Client: Which surface of the target does this binder cover?

Consultant: Mainly a stretch of beta strands and an adjoining loop on the Streptomyces nitroimidazole reductase NimA, of the pyridoxamine 5'-phosphate oxidase superfamily. Every structure and effect I describe is a computer prediction rather than a measurement.

Client: The target sequence is: MYRNDGFRELERQECLRLLAKVPVGRIVHTRQALPAVLPVNFCLDADGAVLLRTAATSELVRAIDGTVVALEADEVDAATHSGWSVVVTGSATIVTDPAEHERLVRTGPRSWAPSPRDVFIRIEPELVTGRELVGGRSMYGLDLSS

The starting binder, a helical miniprotein of 73 residues, is: MKRLLRAFRDQARRYTPEELERALSYARRLVSPEQFERLVRKFAEAGFSDEDSLRSAALVAVLLGPEGAEDFL

Predicted structure:
């Protein structure tokens, strides 16, 4: 199948495997009908859901509970001009169950600035899309590597 | 996918008319009229009302942009 932008589309399982390799992504959401983006720590739960950890006072917490969001993560190698990007789109909910919260403190995303007031947010992976940047392209359009 | 469509609908229902008009304005600048019509149709074909379909399509366009909207479609 031809790729129209030089990227290779990735299957869901590969996307999930790639997401597990990085601890930081960008959460995309809407705030008063405007796009908003910020970096977040995340990881995958055993069932494939995306888990975020953030401060309870964060504007993010107020903005995204019960909304559809997108989490983007990527890894790019500047030396080889290769890498990948994955986007998970789904509903975000705040974890309120105390037993689940305690579990996530032990096993969830690492925080680079932990606080006892941290909040966990769960994103269901309703739509998962990914692309791989294929390195090694010839700038003259002649690909002799076949 | 039906669960994701309902999630967008439920979110859109919580916005004020002013917020929704802003979302529609942005959506029309972010995606082509043809792509926007396809977004609206995706919701309508899943059984949503005309109003819910329009508002939900606007949120998809604002959240995901034209490339992400194409993946959604």
């Amino acid at each position: 199948m031809y790729r129209n932008d030089g990227f290779r589309e990735l299957e869901r399982q590969e996307c999930l495997r790639l997401l597990a390799k990085v601890p930081v992504g960008r959460i995309v959401h809407t705030r008063q009908a405007l796009p908003a983006v910020l970096p977040v720590n995340f990881c995958l739960d055993a069932d494939g859901a995306v888990l975020l950890r953030t401060a309870a006072t964060s504007e993010l917490v107020r903005a995204i509970d019960g909304t559809v969001v997108a989490l983007e993560a990527d890894e790019v190698d500047a030396a080889t001009h290769s890498g990948w990007s994955v986007v998970v789109t789904g509903s975000a909910t705040i974890v309120t169950d105390p037993a689940e919260h305690e579990r996530l403190v032990r096993t969830g995303p690492r925080s680079w600035a932990p606080s006892p007031r941290d909040v966990f947010i769960r994103i269901e992976p309703e739509l998962v899309t990914g692309r791989e940047l294929v390195g090694g392209r010839s700038m003259y359009g002649l690909d002799l590597s076949s | 996918m039906k669960r994701l469509l309902r999630a967008f609908r439920d979110q859109a229902r919580r916005y004020t008319p002013e917020e929704l008009e802003r979302a529609l304005s942005y959506a029309r600048r972010l995606v082509s009229p043809e792509q926007f019509e396809r977004l609206v149709r995706k919701f309508a074909e899943a059984g949503f009302s005309d109003e819910d379909s329009l508002r939900s399509a606007a949120l998809v366009a604002v959240l995901l942009g034209p490339e992400g909207a194409e993946d959604f479609l």

In the first round, can mutating binder leucine 5 to methionine be regarded as beneficial for engaging the target?

Consultant: Yes, it is predicted to be beneficial. Neither side chain at this first-helix position keeps contact with the target, and binder Tyr15 loses its hydrogen bond to target Thr30, so the contacts don't explain the gain. Met5 joins the parent sequence, the best design so far, on which each new round builds.

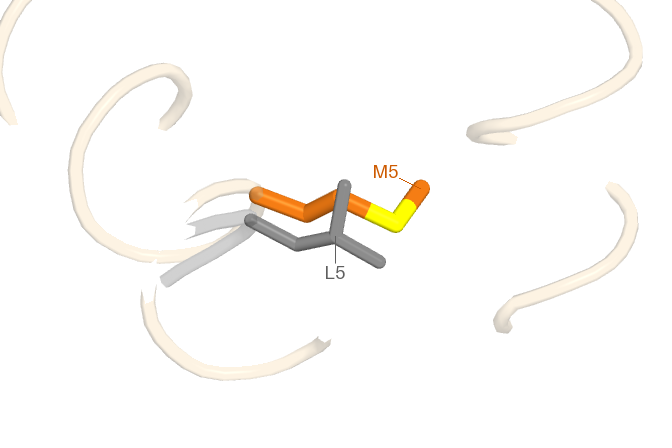
Leucine 5 to methionine, with the old side chain gray and the new one orange; target residues, blue in these close-ups, are too distant to appear. Each close-up shows one of several predicted models, with close polar atoms joined by dashes; the text counts only contacts that most of the models share.

Client: True or false: arginine 3 to leucine with arginine 22 to phenylalanine would outperform the parent sequence.

Consultant: False, it is predicted to underperform badly. Binder Arg3 forms a salt bridge with target Glu126, which leucine cannot. Arg22, in the second helix, hydrogen-bonds to the backbone of target Gln32 and lies against Leu34, whereas phenylalanine only grazes Ala33. Either loss could be responsible.

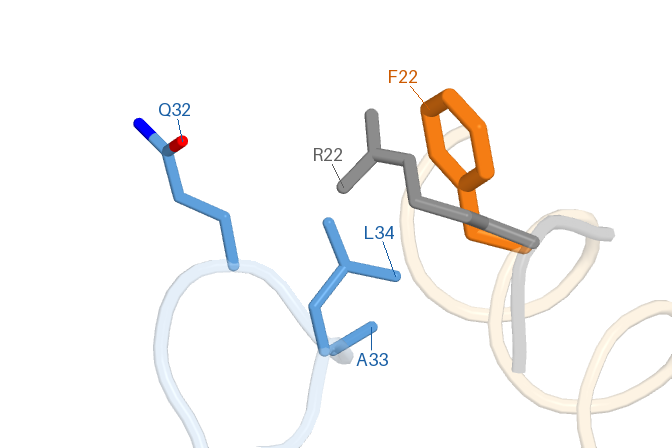
Arginine 22 to phenylalanine, with target Gln32, Ala33 and Leu34.

Client: Gain, loss or no change from arginine 3 to asparagine plus leucine 63 to asparagine?

Consultant: A large predicted loss. The variant cannot be placed reliably on the target. In the parent sequence, Leu63 of the fourth helix nestles among target Val28, His29, Thr30, Val68 and Val69. Burying a polar amide there is probably costly, though the charge at binder position 3 disappears too.

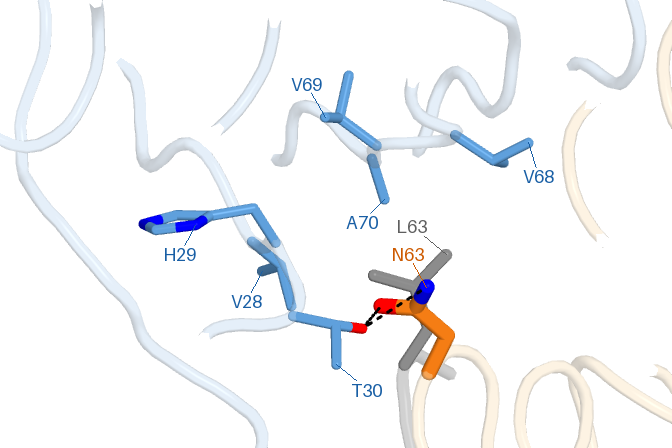
Leucine 63 to asparagine, with target Val28, His29, Thr30, Val68, Val69 and Ala70.

Client: With glutamate 19 to phenylalanine and leucine 59 to phenylalanine, does the binder hold the target more tightly?

Consultant: No, much less tightly, according to the prediction. Binder Glu19 rests against Gln32 and Ala33 in the target's loop, and phenylalanine keeps only Gln32. Binder position 59 meets target Thr30 either way. The rings may be too bulky, but this round cannot separate their effects.

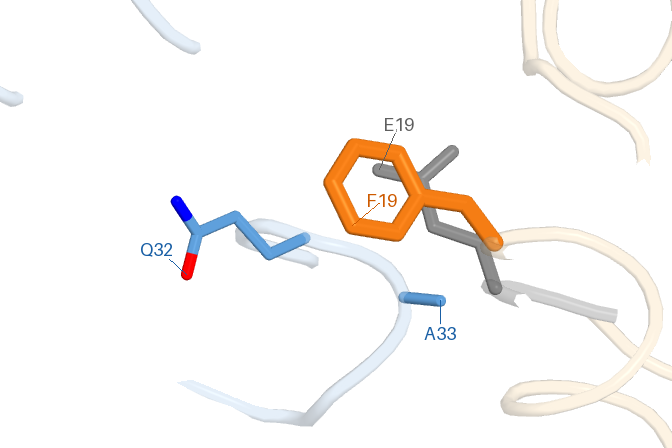
Glutamate 19 to phenylalanine, with target Gln32 and Ala33.

Client: Summarise the binding consequence of leucine 4 to asparagine.

Consultant: Sharply reduced binding is predicted. From the first helix, Leu4 covers target Val68, Thr89 and Glu126, while asparagine retains only Glu126. This mutation comes alone, so the effect belongs to position 4. I infer that the valine and the threonine's methyl group need a nonpolar partner of suitable shape.

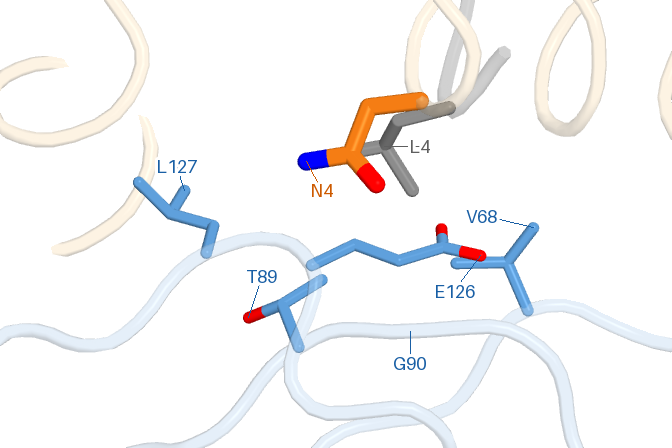
Leucine 4 to asparagine, with target residues including Val68, Thr89 and Glu126.

Client: Weaker or stronger: the binder with tyrosine 26 to phenylalanine and glutamate 67 to glutamine?

Consultant: Stronger, in the prediction. Either ring at binder position 26 lies against target Leu34 and Pro35. In the fifth helix, Glu67 has no lasting target contact, but Gln67 reaches target Arg131. Binder Leu64 also gains target Thr89, while binder Leu59 loses target Thr30. The new contacts may help, though neither mutation can take sole credit. Both enter the parent sequence.

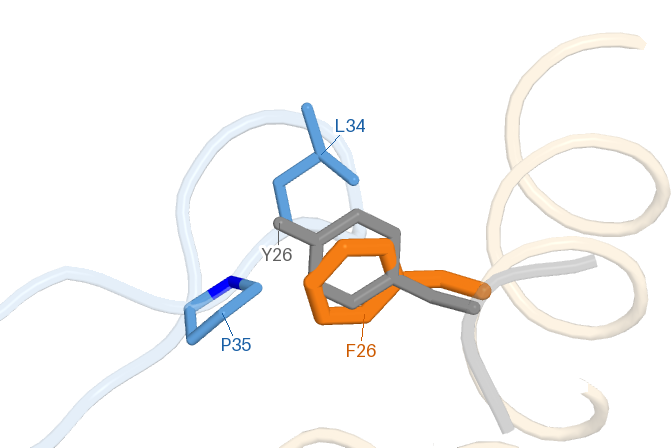
Tyrosine 26 to phenylalanine, with target Leu34 and Pro35.

Client: Can leucine 4 to tyrosine together with leucine 63 to valine be considered beneficial?

Consultant: No, the pair is predicted to be highly detrimental, and no trustworthy bound arrangement emerges. Both leucines normally touch target Val68. Tyrosine may crowd the space beside target Thr89, and valine may be too short to reach Val28 and Val69, but without a dependable structure these are guesses.

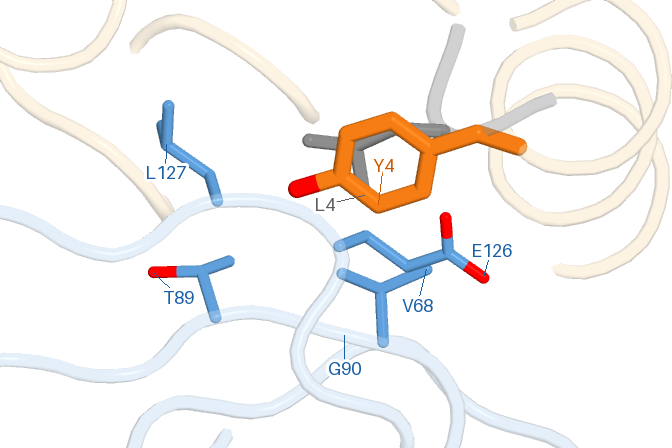
Leucine 4 to tyrosine, with target residues including Val68, Thr89 and Glu126.

Client: True or false: alanine 7 to lysine with phenylalanine 8 to asparagine would beat the parent sequence.

Consultant: False, it is expected to fall far short, and where it would sit is uncertain. Binder Ala7 only brushes target Val68 and Ser91, while Phe8 leans on that same valine. Trading the ring for an amide plausibly removes nonpolar cover, although the long, charged lysine could contribute.

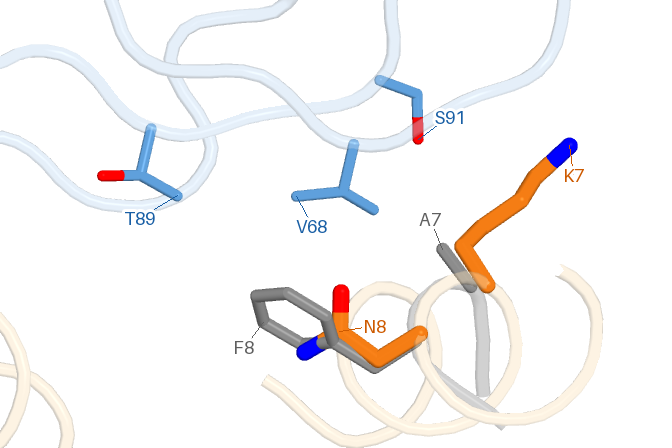
Alanine 7 to lysine and phenylalanine 8 to asparagine, with target Val68, Thr89 and Ser91.

Client: Gain, loss or no change from glutamate 19 to tyrosine and phenylalanine 72 to arginine?

Consultant: A large computed loss. Binder Tyr19 keeps target Gln32 and Ala33. Arg72 still meets target Leu127 and adds Thr129, which binder Asp71 stops resting against. A charged side chain may suit that leucine less than a ring does, but the contacts change too little to explain such a drop.

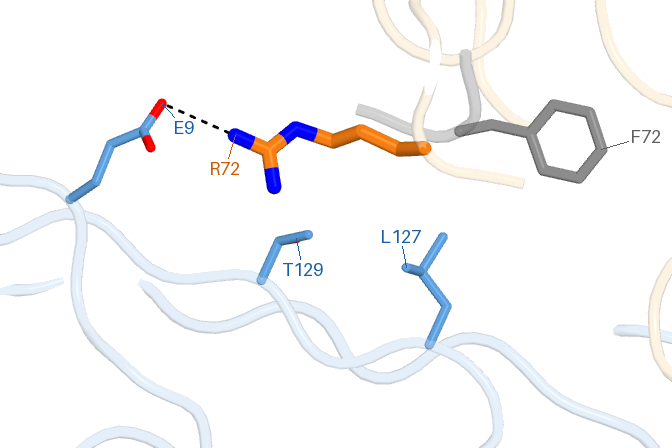
Phenylalanine 72 to arginine, with target Glu9, Leu127 and Thr129.

Client: Does phenylalanine 26 to tyrosine, combined with leucine 30 to alanine, give tighter binding?

Consultant: Yes, tighter binding is predicted. The restored Tyr26 covers target Leu34 and Pro35 just as phenylalanine does. Binder position 30 stays clear of the target either way, and binder Glu19 loses target Gln32, so the contacts offer no explanation. Both rings at 26 have now appeared in improved designs, suggesting that either serves. The parent sequence takes Tyr26 and Ala30.

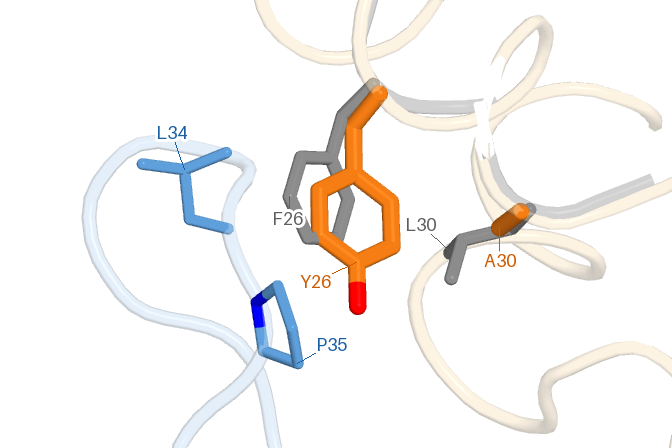
Phenylalanine 26 to tyrosine and leucine 30 to alanine, with target Leu34 and Pro35.

Client: Sum up what alanine 7 to glutamate does for binding.

Consultant: Predicted binding is essentially unaltered. Where alanine skims target Val68 and Ser91, glutamate hydrogen-bonds to Ser91 but brings its negative charge close to target Glu126. The attraction and repulsion may cancel. Ala7 stays.

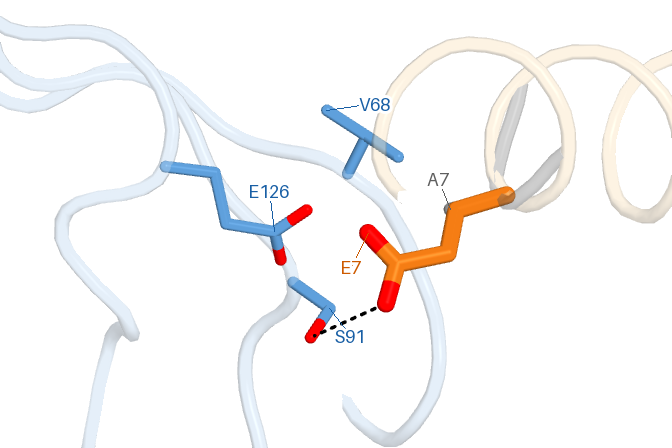
Alanine 7 to glutamate, with target Val68, Ser91 and Glu126.

Client: Weaker or stronger with phenylalanine 8 to methionine and alanine 23 to tyrosine?

Consultant: Much weaker, as modelled. Binder Met8 keeps target Val68. Ala23 only grazes target Ala33, whereas Tyr23 presses against it and hydrogen-bonds to target Thr30. Binder Met1 also gains target Leu127. However, binder Tyr15 and Glu19 lose Ala33, and binder Arg22 loses its backbone bond to target Gln32. The tyrosine may displace its neighbours from the loop, though losing the Phe8 ring could also matter.

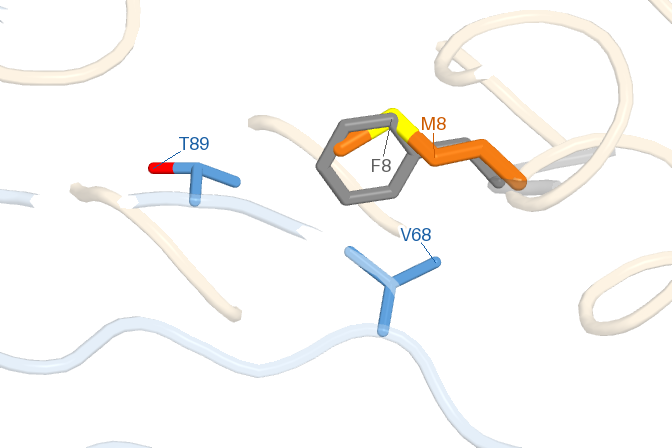
Phenylalanine 8 to methionine, with target Val68 and Thr89.

Client: Is valine 62 to alanine with aspartate 71 to phenylalanine beneficial?

Consultant: No, it is predicted to be very detrimental. Binder Val62 fits against target Leu34 and Pro35, while alanine makes only glancing contacts. Phe71 lies against target Thr129 and Arg131 but cannot keep aspartate's hydrogen bond to Thr129, and binder Phe72 loses target Leu127. Gains elsewhere, including a hydrogen bond from binder Gln11 to target Thr30, apparently fail to compensate.

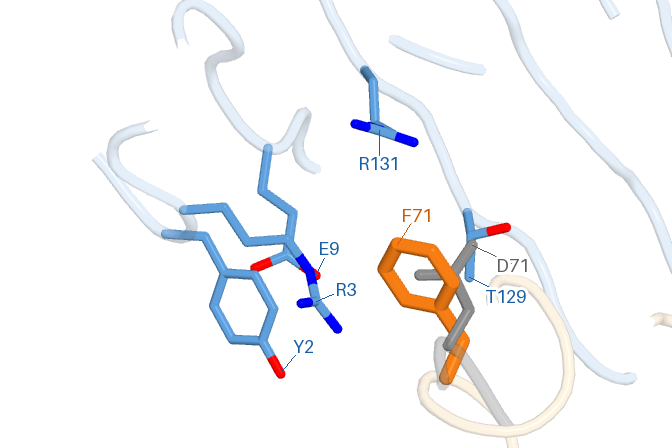
Aspartate 71 to phenylalanine, with target residues including Thr129 and Arg131.

Client: True or false: leucine 4 to glycine with arginine 14 to phenylalanine would do better than the parent sequence.

Consultant: False, it is predicted to do far worse. Glycine gives up target Val68 and Thr89 and the backbone hydrogen bond to Glu126, and it may loosen the helix. Phe14 cannot replace arginine's hydrogen bond to the backbone of target Gly66. Binder Asp71 also loses its bond to target Thr129. The result fits a need for Leu4, but leaves the share of Arg14 open.

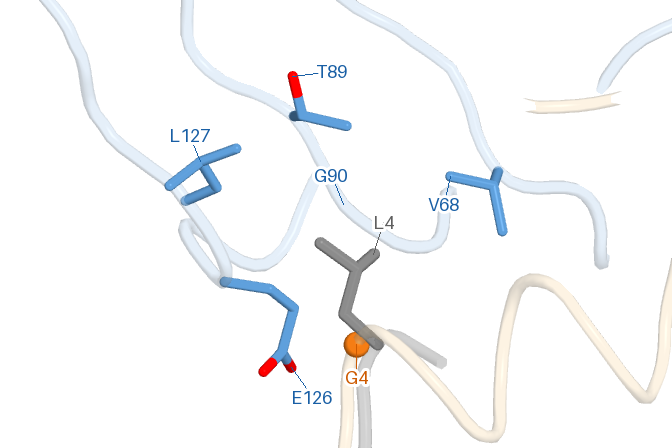
Leucine 4 to glycine, with target residues including Val68, Thr89 and Glu126.

Client: Gain, loss or no change from leucine 59 to phenylalanine on its own?

Consultant: A clear predicted loss. Leucine just reaches target Thr30, while the ring presses against both Thr30 and Val68. Binder Glu19 regains target Gln32, but binder Leu4 loses target Thr89. The extra bulk may nudge Leu4 out of place, and it could also account for part of the earlier drop alongside Phe19.

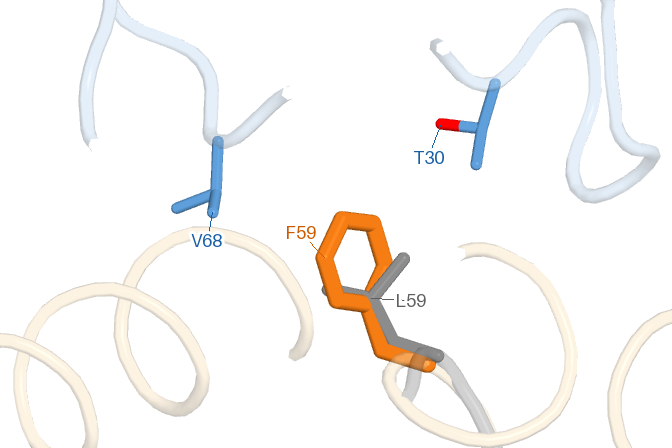
Leucine 59 to phenylalanine, with target Thr30 and Val68.

Client: Would methionine 5 to isoleucine plus aspartate 71 to glycine tighten binding?

Consultant: No, binding is expected to be far looser. Binder position 5 remains off the target. Gly71 loses the hydrogen bond to target Thr129, only skimming it and Leu127. Binder Gln11 and Tyr15 gain hydrogen bonds to target Thr30, but binder Glu19 loses target Ala33 and Arg22 its bond to target Gln32. Losing Asp71 is a plausible cause, although position 5 has already mattered without touching the target.

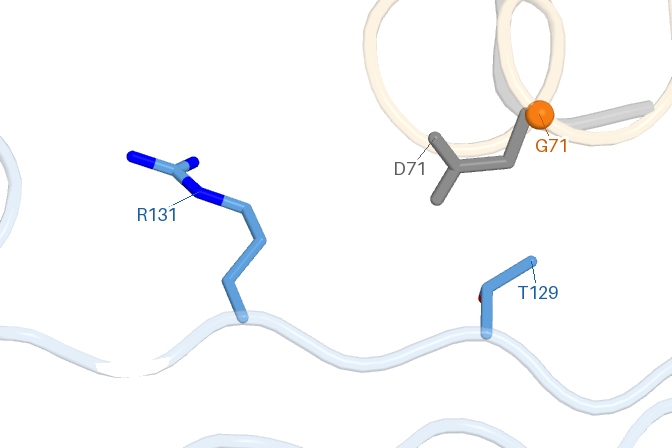
Aspartate 71 to glycine, with target Thr129 and Arg131.

Client: Summarise the consequence of arginine 3 to lysine with glutamine 67 to methionine.

Consultant: Binding is predicted to be about the same. Lysine keeps the positive charge but only brushes target Glu126, without the salt bridge. Methionine lies more fully against target Arg131 than glutamine now does. Either both mutations are mild or they offset each other, so the bridge is apparently not indispensable. Neither is kept.

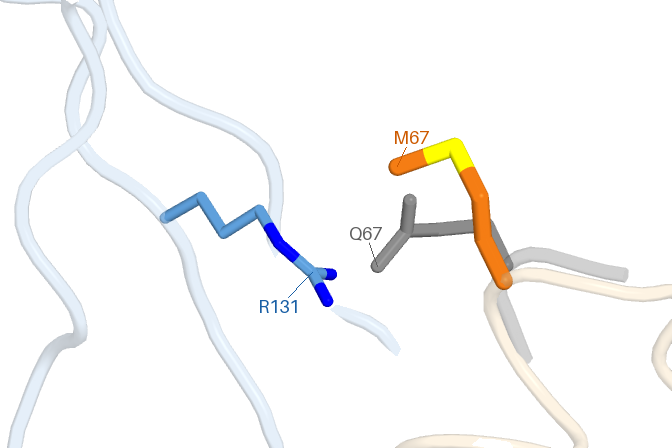
Glutamine 67 to methionine, with target Arg131.

Client: Weaker or stronger with arginine 3 to tyrosine and leucine 64 to glutamine?

Consultant: Clearly weaker, by prediction. Tyr3 loses hold of target Glu126. Gln64, like leucine, only grazes target Ala70 and Thr89, now brushing Leu127 too. Binder Gln11 gains a hydrogen bond to target Thr30, while binder Leu63 loses contact with that threonine. Losing the positive charge or disturbing Leu63 could each explain it.

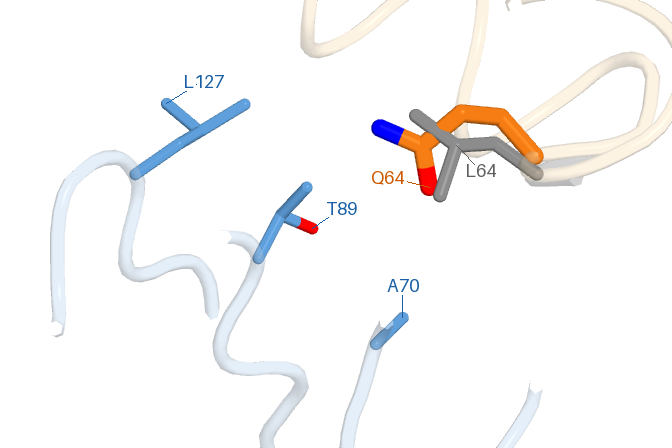
Leucine 64 to glutamine, with target Ala70, Thr89 and Leu127.

Client: Which design comes out best overall?

Consultant: The parent sequence from the tenth round: MKRLMRAFRDQARRYTPEELERALSYARRAVSPEQFERLVRKFAEAGFSDEDSLRSAALVAVLLGPQGAEDFL

It carries leucine 5 to methionine, leucine 30 to alanine and glutamate 67 to glutamine, with Tyr26 restored. Its modelled interface is confident, and it is predicted to bind far better than the starting design, although none of these mutations sits at the heart of the interface.

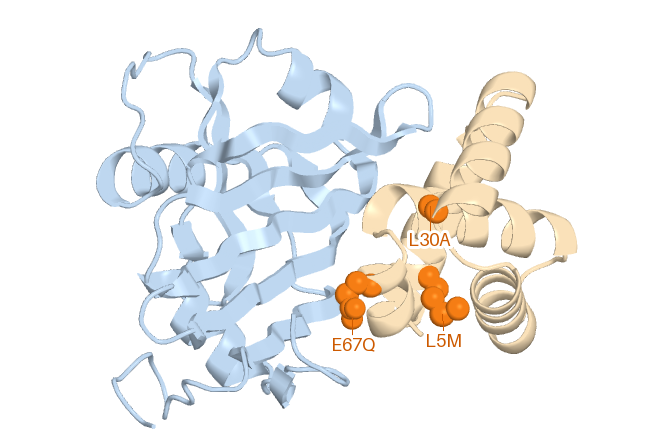
The final complex, with the target pale blue, the binder pale orange and side chains that differ from the start as orange spheres.

Client: So what does this target want from a binder?

Consultant: The predictions favor well-fitted nonpolar side chains around target Val68: binder Leu4, Phe8 and Leu63. The evidence is firmest for Leu4, since the others change only in pairs. They also favor binder Val62 and an aromatic ring at 26 against target Leu34 and Pro35, and Phe72 against target Leu127.

Around this core, they favor keeping a positive residue at binder position 3 near target Glu126, and Asp71 bonded to target Thr129. Binder Gln11, Arg14 and Arg22 supply hydrogen bonds to the target backbone at Val68, Gly66 and Gln32, respectively, though their individual worth is unresolved. Binder positions 7 and 67 appear to allow some variation.

Avoid polar or shrunken replacements in the core and phenylalanine at binder position 59, and be wary of rings at 19 or 23 beside the target's loop. The predictions favor preserving the existing fit over adding contacts that disturb it.